# Designing an antibody Fv against a BRCT domain-containing protein

Target, a BRCT domain-containing protein from Euteleostomi: MMFLSLTSQPPCEKLGELVQLCGGKVSKTLRQAKICIGKYKGKKQPEIQYLSEKWILDSITQHTICPFENYIFQQ

Starting Fv, with heavy (H:) and light (L:) chains each numbered sequentially: VH: QVQLVQSGAEVKKPGASVKVSCKASGYLFTSYDIGWFRQAPGQGLEWIGDIDIYDGKPNYNEIFKGKATMTADTSTNTAYMELSSLRSEDTAVYYCSRTYFGLGSTYWGQGTLVTVSS VL: DIQMTQRPDSLSASVGDRVTMSCKSSQSLYDEENGLNLVTWYQQKPGQPPKLLIYWASKRQSGVPDRFSGSGSGTDFTFTISSLQPEDIATYYCQNSLTDRPTFGQGTKVEIK

Backbone model:
């Protein structure tokens, strides 16, 4: 279950369509998510992975779940 | 092109029920909520509720709980709202909309006039 | 629920005038997680459904003319039409988009003198 930043690029509603077409789930709340995609300005929580939008796009393009290490969002 | 097409106008007697349909096209139906609103003649917009199309889970405005029932059929890309125990003050135009949390209601149906009179 | 209060209830202006209206919320509409004020503005012309013009307090929806703008933060928001046109006769609504219980202001009716 993923939480998408409202300011994501591509736009969050379109990114959400891609996630769901690929069998993923989009959360409406960060509390229910394990992965946060895109810019996040709130207090980061240790149990949540904060990744760039590129992680989703590359995982779709490569037809695989990419490792997180190259996509960790700085800040 | 995103479209929401609602069922036609209804005339009902007090105590009856009405079911309004909202057929969606031009987008991935399960990725968005469908919101329901009403507007009595000469009045502002009133939120009835939203339904999450992905899991079918409705979120009602408290004043409409027990009055409104929202459902969706993903095989036909159609959302429904049923109002029970109609009263004259339920006379209004009813709208469906495509909503996304934080962005609001970007596309609206044409509206369905429901008239409740004896 | 978050109450949204619009001012004025109605206004009348000439073509070409700058038109401004306000929307005040009973609680802050600032979303810390995204760094945005989640306020949406709609235009509703007589006999038509509402049309979304502005989201996130200040972001114009695609296809909306640049004479329409929004601003503000926290609890105080403003909607402006920089040069009123005849086709802008409508009622304008603000909406709380921060919570899962969206509430509307009562509307500001705009007329041409």
């Amino acid at each position: 279950m993923m939480f998408l930043s409202l300011t994501s690029q591509p736009p969050c509603e379109k990114l959400g369509e891609l996630v769901q077409l690929c069998g993923g789930k989009v959360s409406k709340t960060l509390r229910q998510a394990k992965i946060c995609i895109g810019k996040y300005k709130g207090k980061k929580q240790p149990e949540i992975q904060y990744l760039s939008e590129k992680w989703i796009l590359d995982s779709i393009t490569q037809h695989t779940i990419c490792p997180f290490e190259n996509y960790i969002f700085q800040q | 092109q995103v479209q929401l097409v609602q069922s036609g106008a209804e005339v009902k007697k007090p105590g009856a029920s009405v079911k309004v349909s909202c057929k969606a096209s031009g987008y991935l139906f399960t990725s968005y909520d469908i919101g329901w609103f009403r507007q009595a003649p000469g009045q502002g917009l009133e939120w009835i509720g939203d339904i999450d199309i992905y899991d079918g889970k409705p979120n009602y405005n408290e004043i409409f709980k027990g009055k409104a029932t929202m459902t969706a059929d993903t095989s036909t890309n159609t959302a429904y709202m049923e109002l029970s125990s109609l009263r004259s003050e339920d006379t209004a135009v009813y709208y469906c909309s495509r909503t996304y949390f934080g962005l609001g209601s970007t596309y609206w149906g044409q509206g369905t006039l429901v008239t409740v009179s004896s | 629920d978050i109450q949204m209060t619009q001012r004025p209830d109605s206004l009348s202006a000439s073509v070409g005038d700058r038109v401004t209206m306000s929307c005040k919320s009973s609680q802050s509409l600032y979303d810390e997680e995204n760094g945005l004020n989640l306020v949406t503005w709609y235009q509703q012309k007589p006999g038509q459904p509402p049309k979304l013009l502005i989201y996130w307090a200040s972001k114009r929806q695609s296809g909306v003319p640049d004479r329409f703008s929004g601003s503000g933060s926290g609890t105080d928001f403003t909607f402006t039409i920089s040069s009123l046109q005849p086709e802008d006769i409508a009622t304008y609504y603000c909406q709380n988009s921060l919570t899962d219980r969206p509430t509307f202001g009562q509307g500001t009716k705009v007329e041409i003198k």

All structures and effects on binding described here were computed, not measured.

## The loops facing target L6, E13 and E17

The first design, H:G102W in CDR-H3, was a poorer predicted binder than the start. The glycine had only grazed target L6, and with tryptophan the complex could not be modelled with confidence. The loop may have needed a small or flexible residue here.

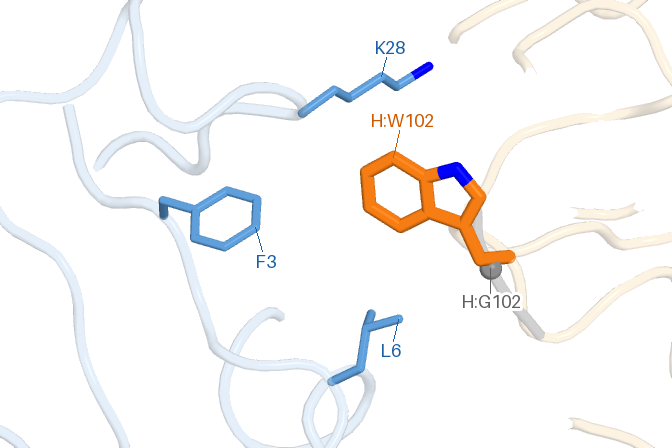
H:G102W with target F3, L6 and K28, in a scheme that shows old side chains gray, new ones orange and target residues blue. In every panel, a dashed line is a polar contact in that particular model; a bond that most other predictions lack is treated as absent in the text.

L:E32N, in CDR-L1, left predicted binding about the same and was not kept. Glutamate and asparagine both merely brushed target K41 and G42, suggesting that the negative charge contributed little despite the nearby lysine.

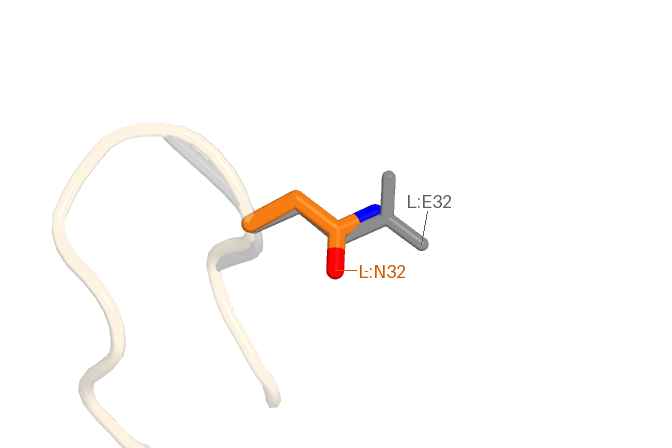
The site of L:E32N, with no target residue close enough to be drawn.

With H:Y32S in CDR-H1, predicted binding was weaker. The tyrosine had rested against E13 and E17 on a target helix and hydrogen-bonded to E17. The serine design gave no reliable pose. Serine retained a hydroxyl, but probably lacked the reach and surface to replace the ring.

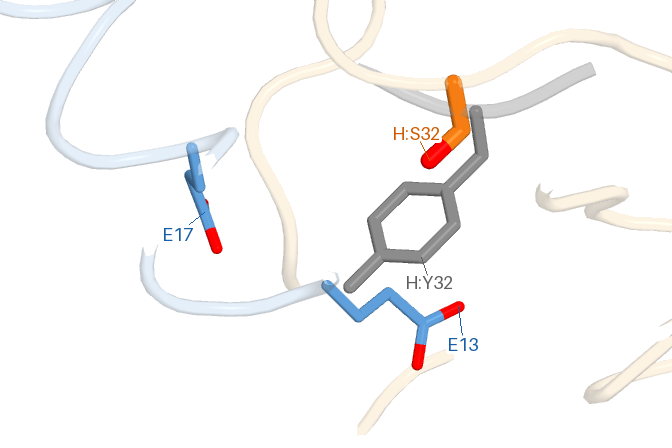
H:Y32S with target E13 and E17.

H:T99G, in CDR-H3, had a negative predicted effect. The threonine had made no consistent contact with the target, and the glycine design could not be placed confidently, so contacts did not explain the result. Glycine may have loosened the loop.

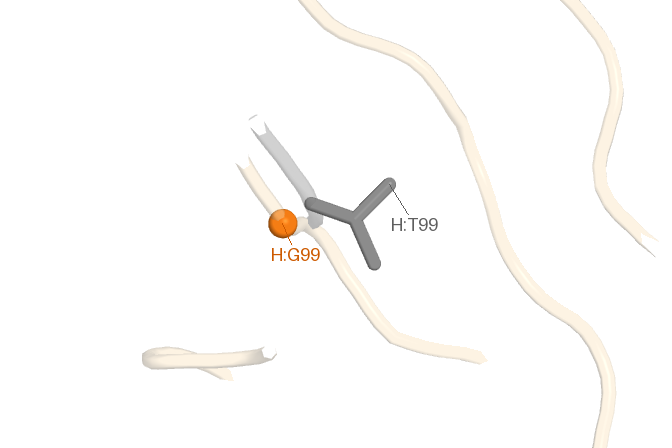
The site of H:T99G, with no target residue near enough to show.

L:L38W in CDR-L1 gave a poorer predicted binder. The leucine had lain against target L6, as had L:L36 and L:W56, while the tryptophan design yielded no trustworthy pose. The larger ring may have crowded this hydrophobic cluster.

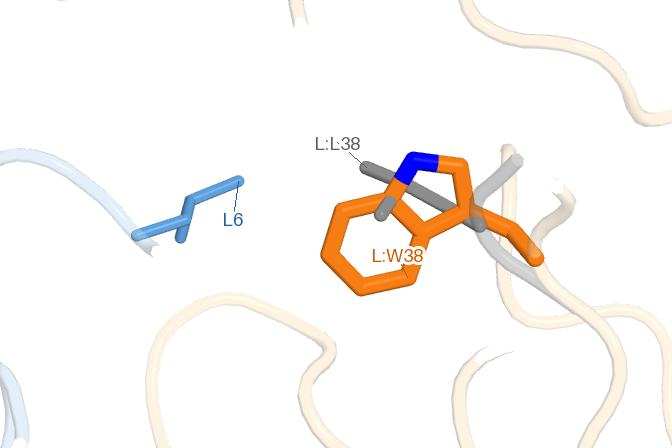
L:L38W with target L6.

The predicted effect of H:L28P in CDR-H1 was neutral. Leucine had touched target E17 and L21, whereas proline reached only E17. Elsewhere, H:R98 gained a salt bridge to target E13, which may have offset the lost packing. The starting Fv remained the best design so far.

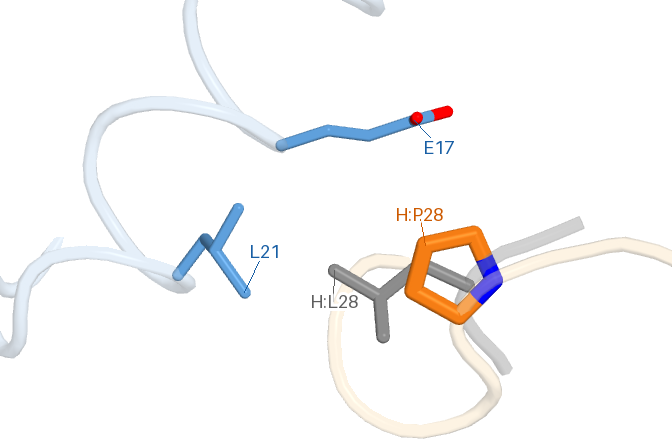
H:L28P with target E17 and L21.

## Around target F3, S5 and L6

L:N34Q in CDR-L1 made predicted binding stronger and was carried forward. The asparagine had hydrogen-bonded to target S5 and the backbone of target L6, and had also leaned on L6. Glutamine preserved all of this and added contact with target F3. Its extra methylene plausibly let the same amide chemistry fit this stretch more comfortably. The salt bridge from H:R98 to target E13 also appeared, though it had accompanied the neutral H:L28P too.

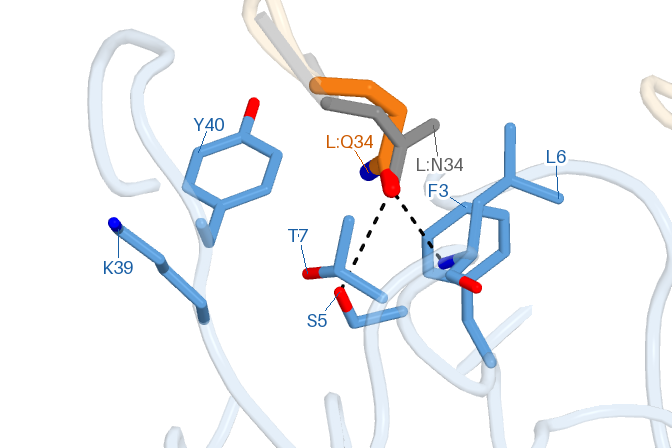
L:N34Q with target F3, S5, L6, T7, K39 and Y40.

Adding H:F101W in CDR-H3 left predicted binding level with the best design so far, and it was not retained. Phenylalanine had only skimmed target L6 and K28, while tryptophan settled against target F3 and L6. However, L:Q34 lost its own contact with F3, so one interaction may simply have replaced another.

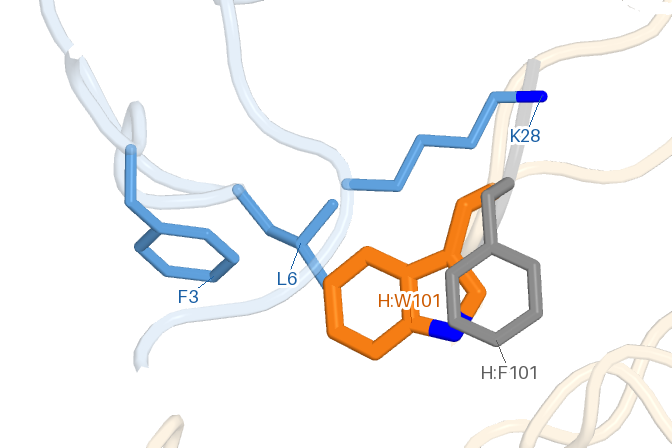
H:F101W with target F3, L6 and K28.

## Around target Q20

H:S31N in CDR-H1 weakened predicted binding. The serine had hydrogen-bonded to target Q20. Asparagine kept that bond, added another to the backbone of target E13, and lay against target G16, E17 and Q20. These richer contacts did not account for the outcome. One possibility was that stripping water from the polar amide cost more than its bonds returned.

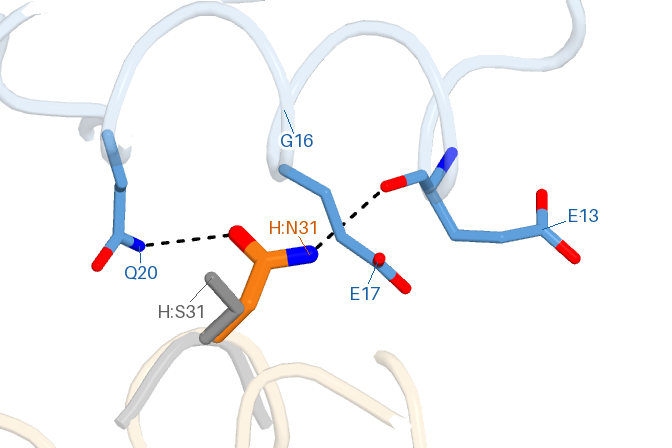
H:S31N with target E13, G16, E17 and Q20.

The design with H:Y54E in CDR-H2 was a poorer predicted binder. Tyrosine had covered target Q20 and K25, but glutamate hardly reached Q20 and formed no salt bridge with K25. The bridge between H:R98 and target E13 disappeared as well. A broad ring apparently suited these long side chains better than a complementary charge did.

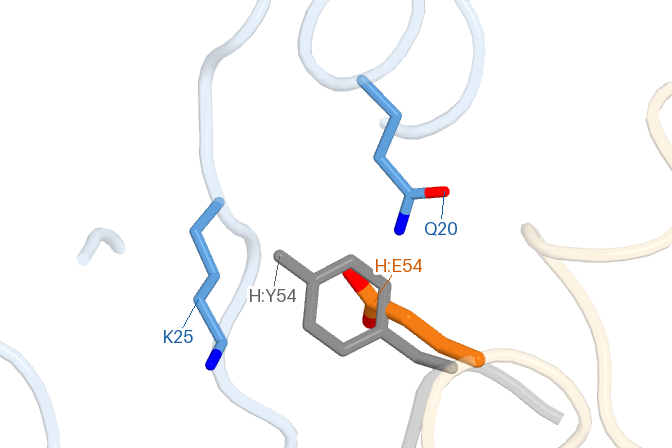
H:Y54E with target Q20 and K25.

## CDR-L1 and the base of CDR-H3

For L:Q34E, the predicted effect was negative. Glutamate held the hydrogen bonds to target S5 and the L6 backbone and sat against both residues, but lost glutamine's contact with target F3. Its neighbour L:E33 gained a backbone hydrogen bond to target G42. Since glutamate and glutamine are nearly the same size, the position seemed to prefer a neutral amide to a charge.

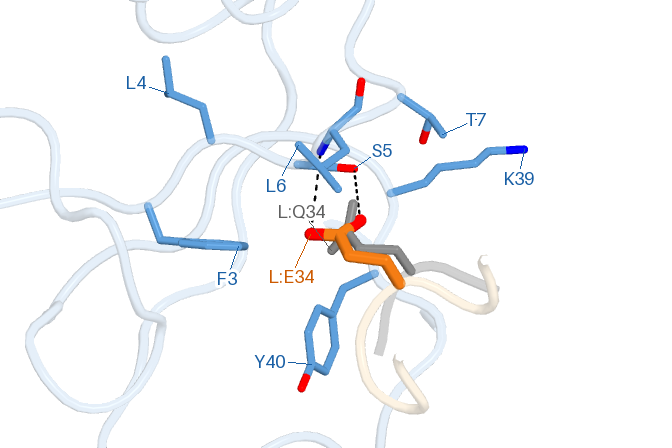
L:Q34E with target F3, L4, S5, L6, T7, K39 and Y40.

H:T99R produced a better predicted binder and joined L:N34Q in the best design so far. Neither threonine nor arginine touched the target consistently, and L:Q34 lost its contact with target F3, so the contacts left the gain unexplained. Taken with the glycine result, it hinted at an indirect role, perhaps in supporting the shape of CDR-H3.

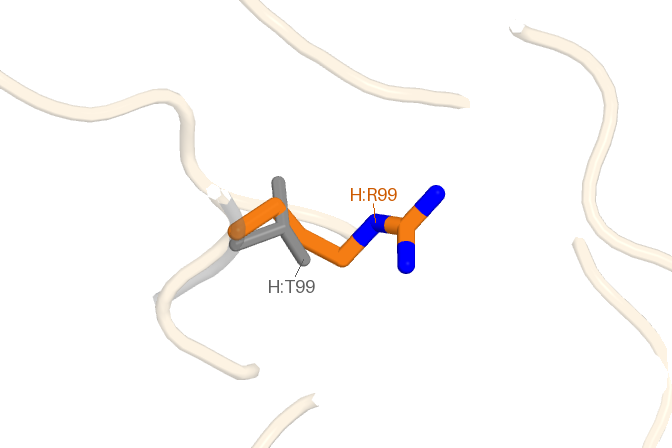
The site of H:T99R, with no target residue within drawing range.

## CDR-H1 along the target helix

With H:S31F, predicted binding was stronger, and the substitution was kept. In the preceding best design, serine had touched target E17 and hydrogen-bonded to target Q20. Phenylalanine gave up that bond but spread across target E13, G16, E17, Q20 and V26. Target Q20 found a new hydrogen-bond partner in H:T30 and also met H:L28.

Because target G16 has no side chain, it probably left room for a ring against the helix. Asparagine had reached much of the same surface without benefit, which suggested that this patch favored a large nonpolar cover.

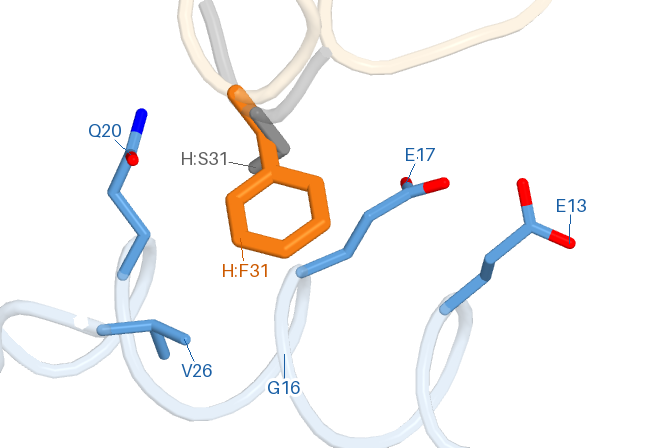
H:S31F with target E13, G16, E17, Q20 and V26.

H:Y32S, now made beside H:F31, gave much weaker predicted binding. Serine made no lasting contact, forfeiting the tyrosine's packing against target E13 and E17 and its hydrogen bond to E17. The changes spread: H:T30 and H:Y54 lost their interactions with target Q20, and L:Q34 no longer packed against target S5.

Target E17 instead bonded to the H:L28 backbone and formed a salt bridge with H:R98, while H:L103 met target C12, but these did not compensate. Both serine designs pointed to the tyrosine as an anchor on the helix.

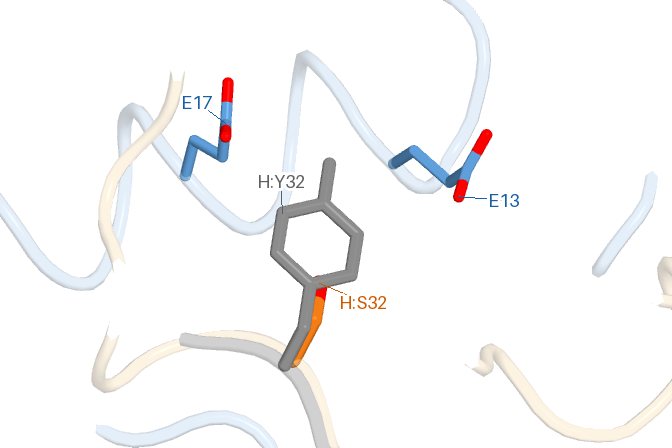
H:Y32S shown with target E13 and E17.

## The tips of CDR-L1 and CDR-H3

L:E32D made no appreciable difference to predicted binding and was not adopted. Like glutamate, aspartate stayed at the fringe of target K41 and G42. Together with the asparagine design, this suggested that neither length nor charge mattered much here.

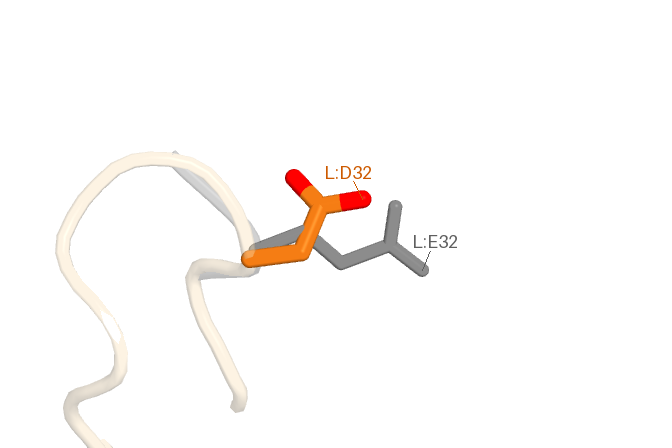
The site of L:E32D, with no target residue close enough to appear.

H:G102F had a large negative predicted effect and was discarded. Where glycine had lightly touched target L6, phenylalanine pressed against target K28. That added contact did not itself explain the loss. As with tryptophan, a bulky side chain may have disturbed a loop shape or close approach that glycine allowed.

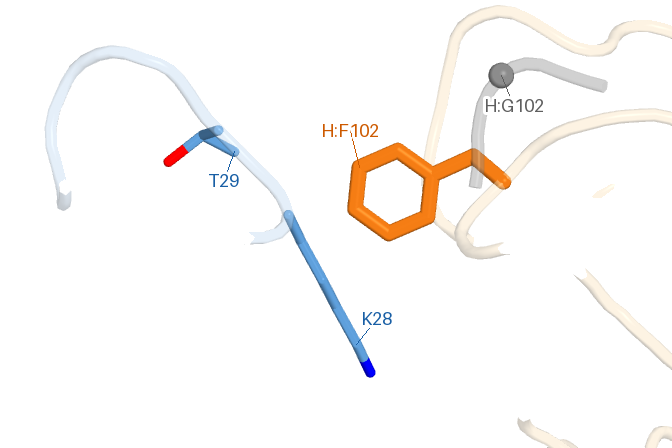
H:G102F with target K28 and T29, the old binder laid onto the new pose.

## The whole interface

The best design overall carried H:S31F/H:T99R/L:N34Q. It was a far better predicted binder than the start, and its interface was modelled with confidence.

Final Fv: VH: QVQLVQSGAEVKKPGASVKVSCKASGYLFTFYDIGWFRQAPGQGLEWIGDIDIYDGKPNYNEIFKGKATMTADTSTNTAYMELSSLRSEDTAVYYCSRRYFGLGSTYWGQGTLVTVSS VL: DIQMTQRPDSLSASVGDRVTMSCKSSQSLYDEEQGLNLVTWYQQKPGQPPKLLIYWASKRQSGVPDRFSGSGSGTDFTFTISSLQPEDIATYYCQNSLTDRPTFGQGTKVEIK

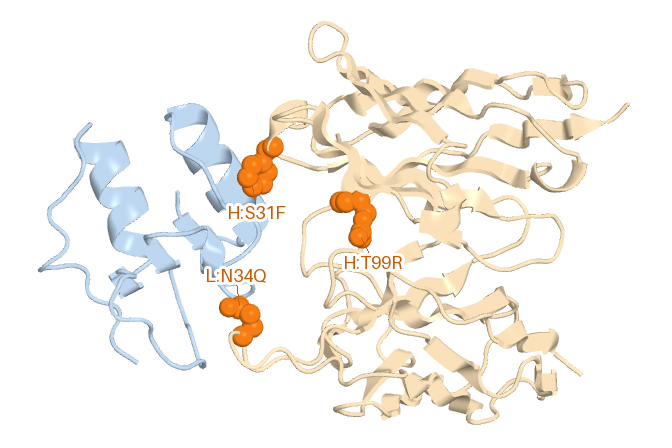
The final complex, with the target pale blue, the binder pale orange and the side chains of H:S31F/H:T99R/L:N34Q as orange spheres.

Along the target surface from E13 to V26, the predictions favored aromatic side chains: phenylalanine at H:31 over target G16, tyrosine at H:32 to pack and hydrogen-bond at target E17, and tyrosine at H:54 against target Q20 and K25. At target S5 and L6, they favored glutamine's long neutral amide at L:34 and leucine over tryptophan at L:38. In CDR-H3 they preferred arginine at H:99 and glycine at H:102, although neither made much direct contact.

The final model also held salt bridges from H:D33 and H:D52 to target K28 and from H:R98 to target E13, a backbone hydrogen bond from L:E33 to target K41, and packing by H:Y100, H:L103, L:L36 and L:W56. None of these positions was varied. L:32, H:28 and H:101 tolerated the substitutions tried without a predicted gain.

The predictions argued against bulky rings at H:102, glycine at H:99, serine at H:32, asparagine at H:31, and glutamate at H:54 or L:34. Extra contacts alone were a poor guide: the favored side chains appeared to match the size and polarity of the surface they met while leaving the existing anchors in place.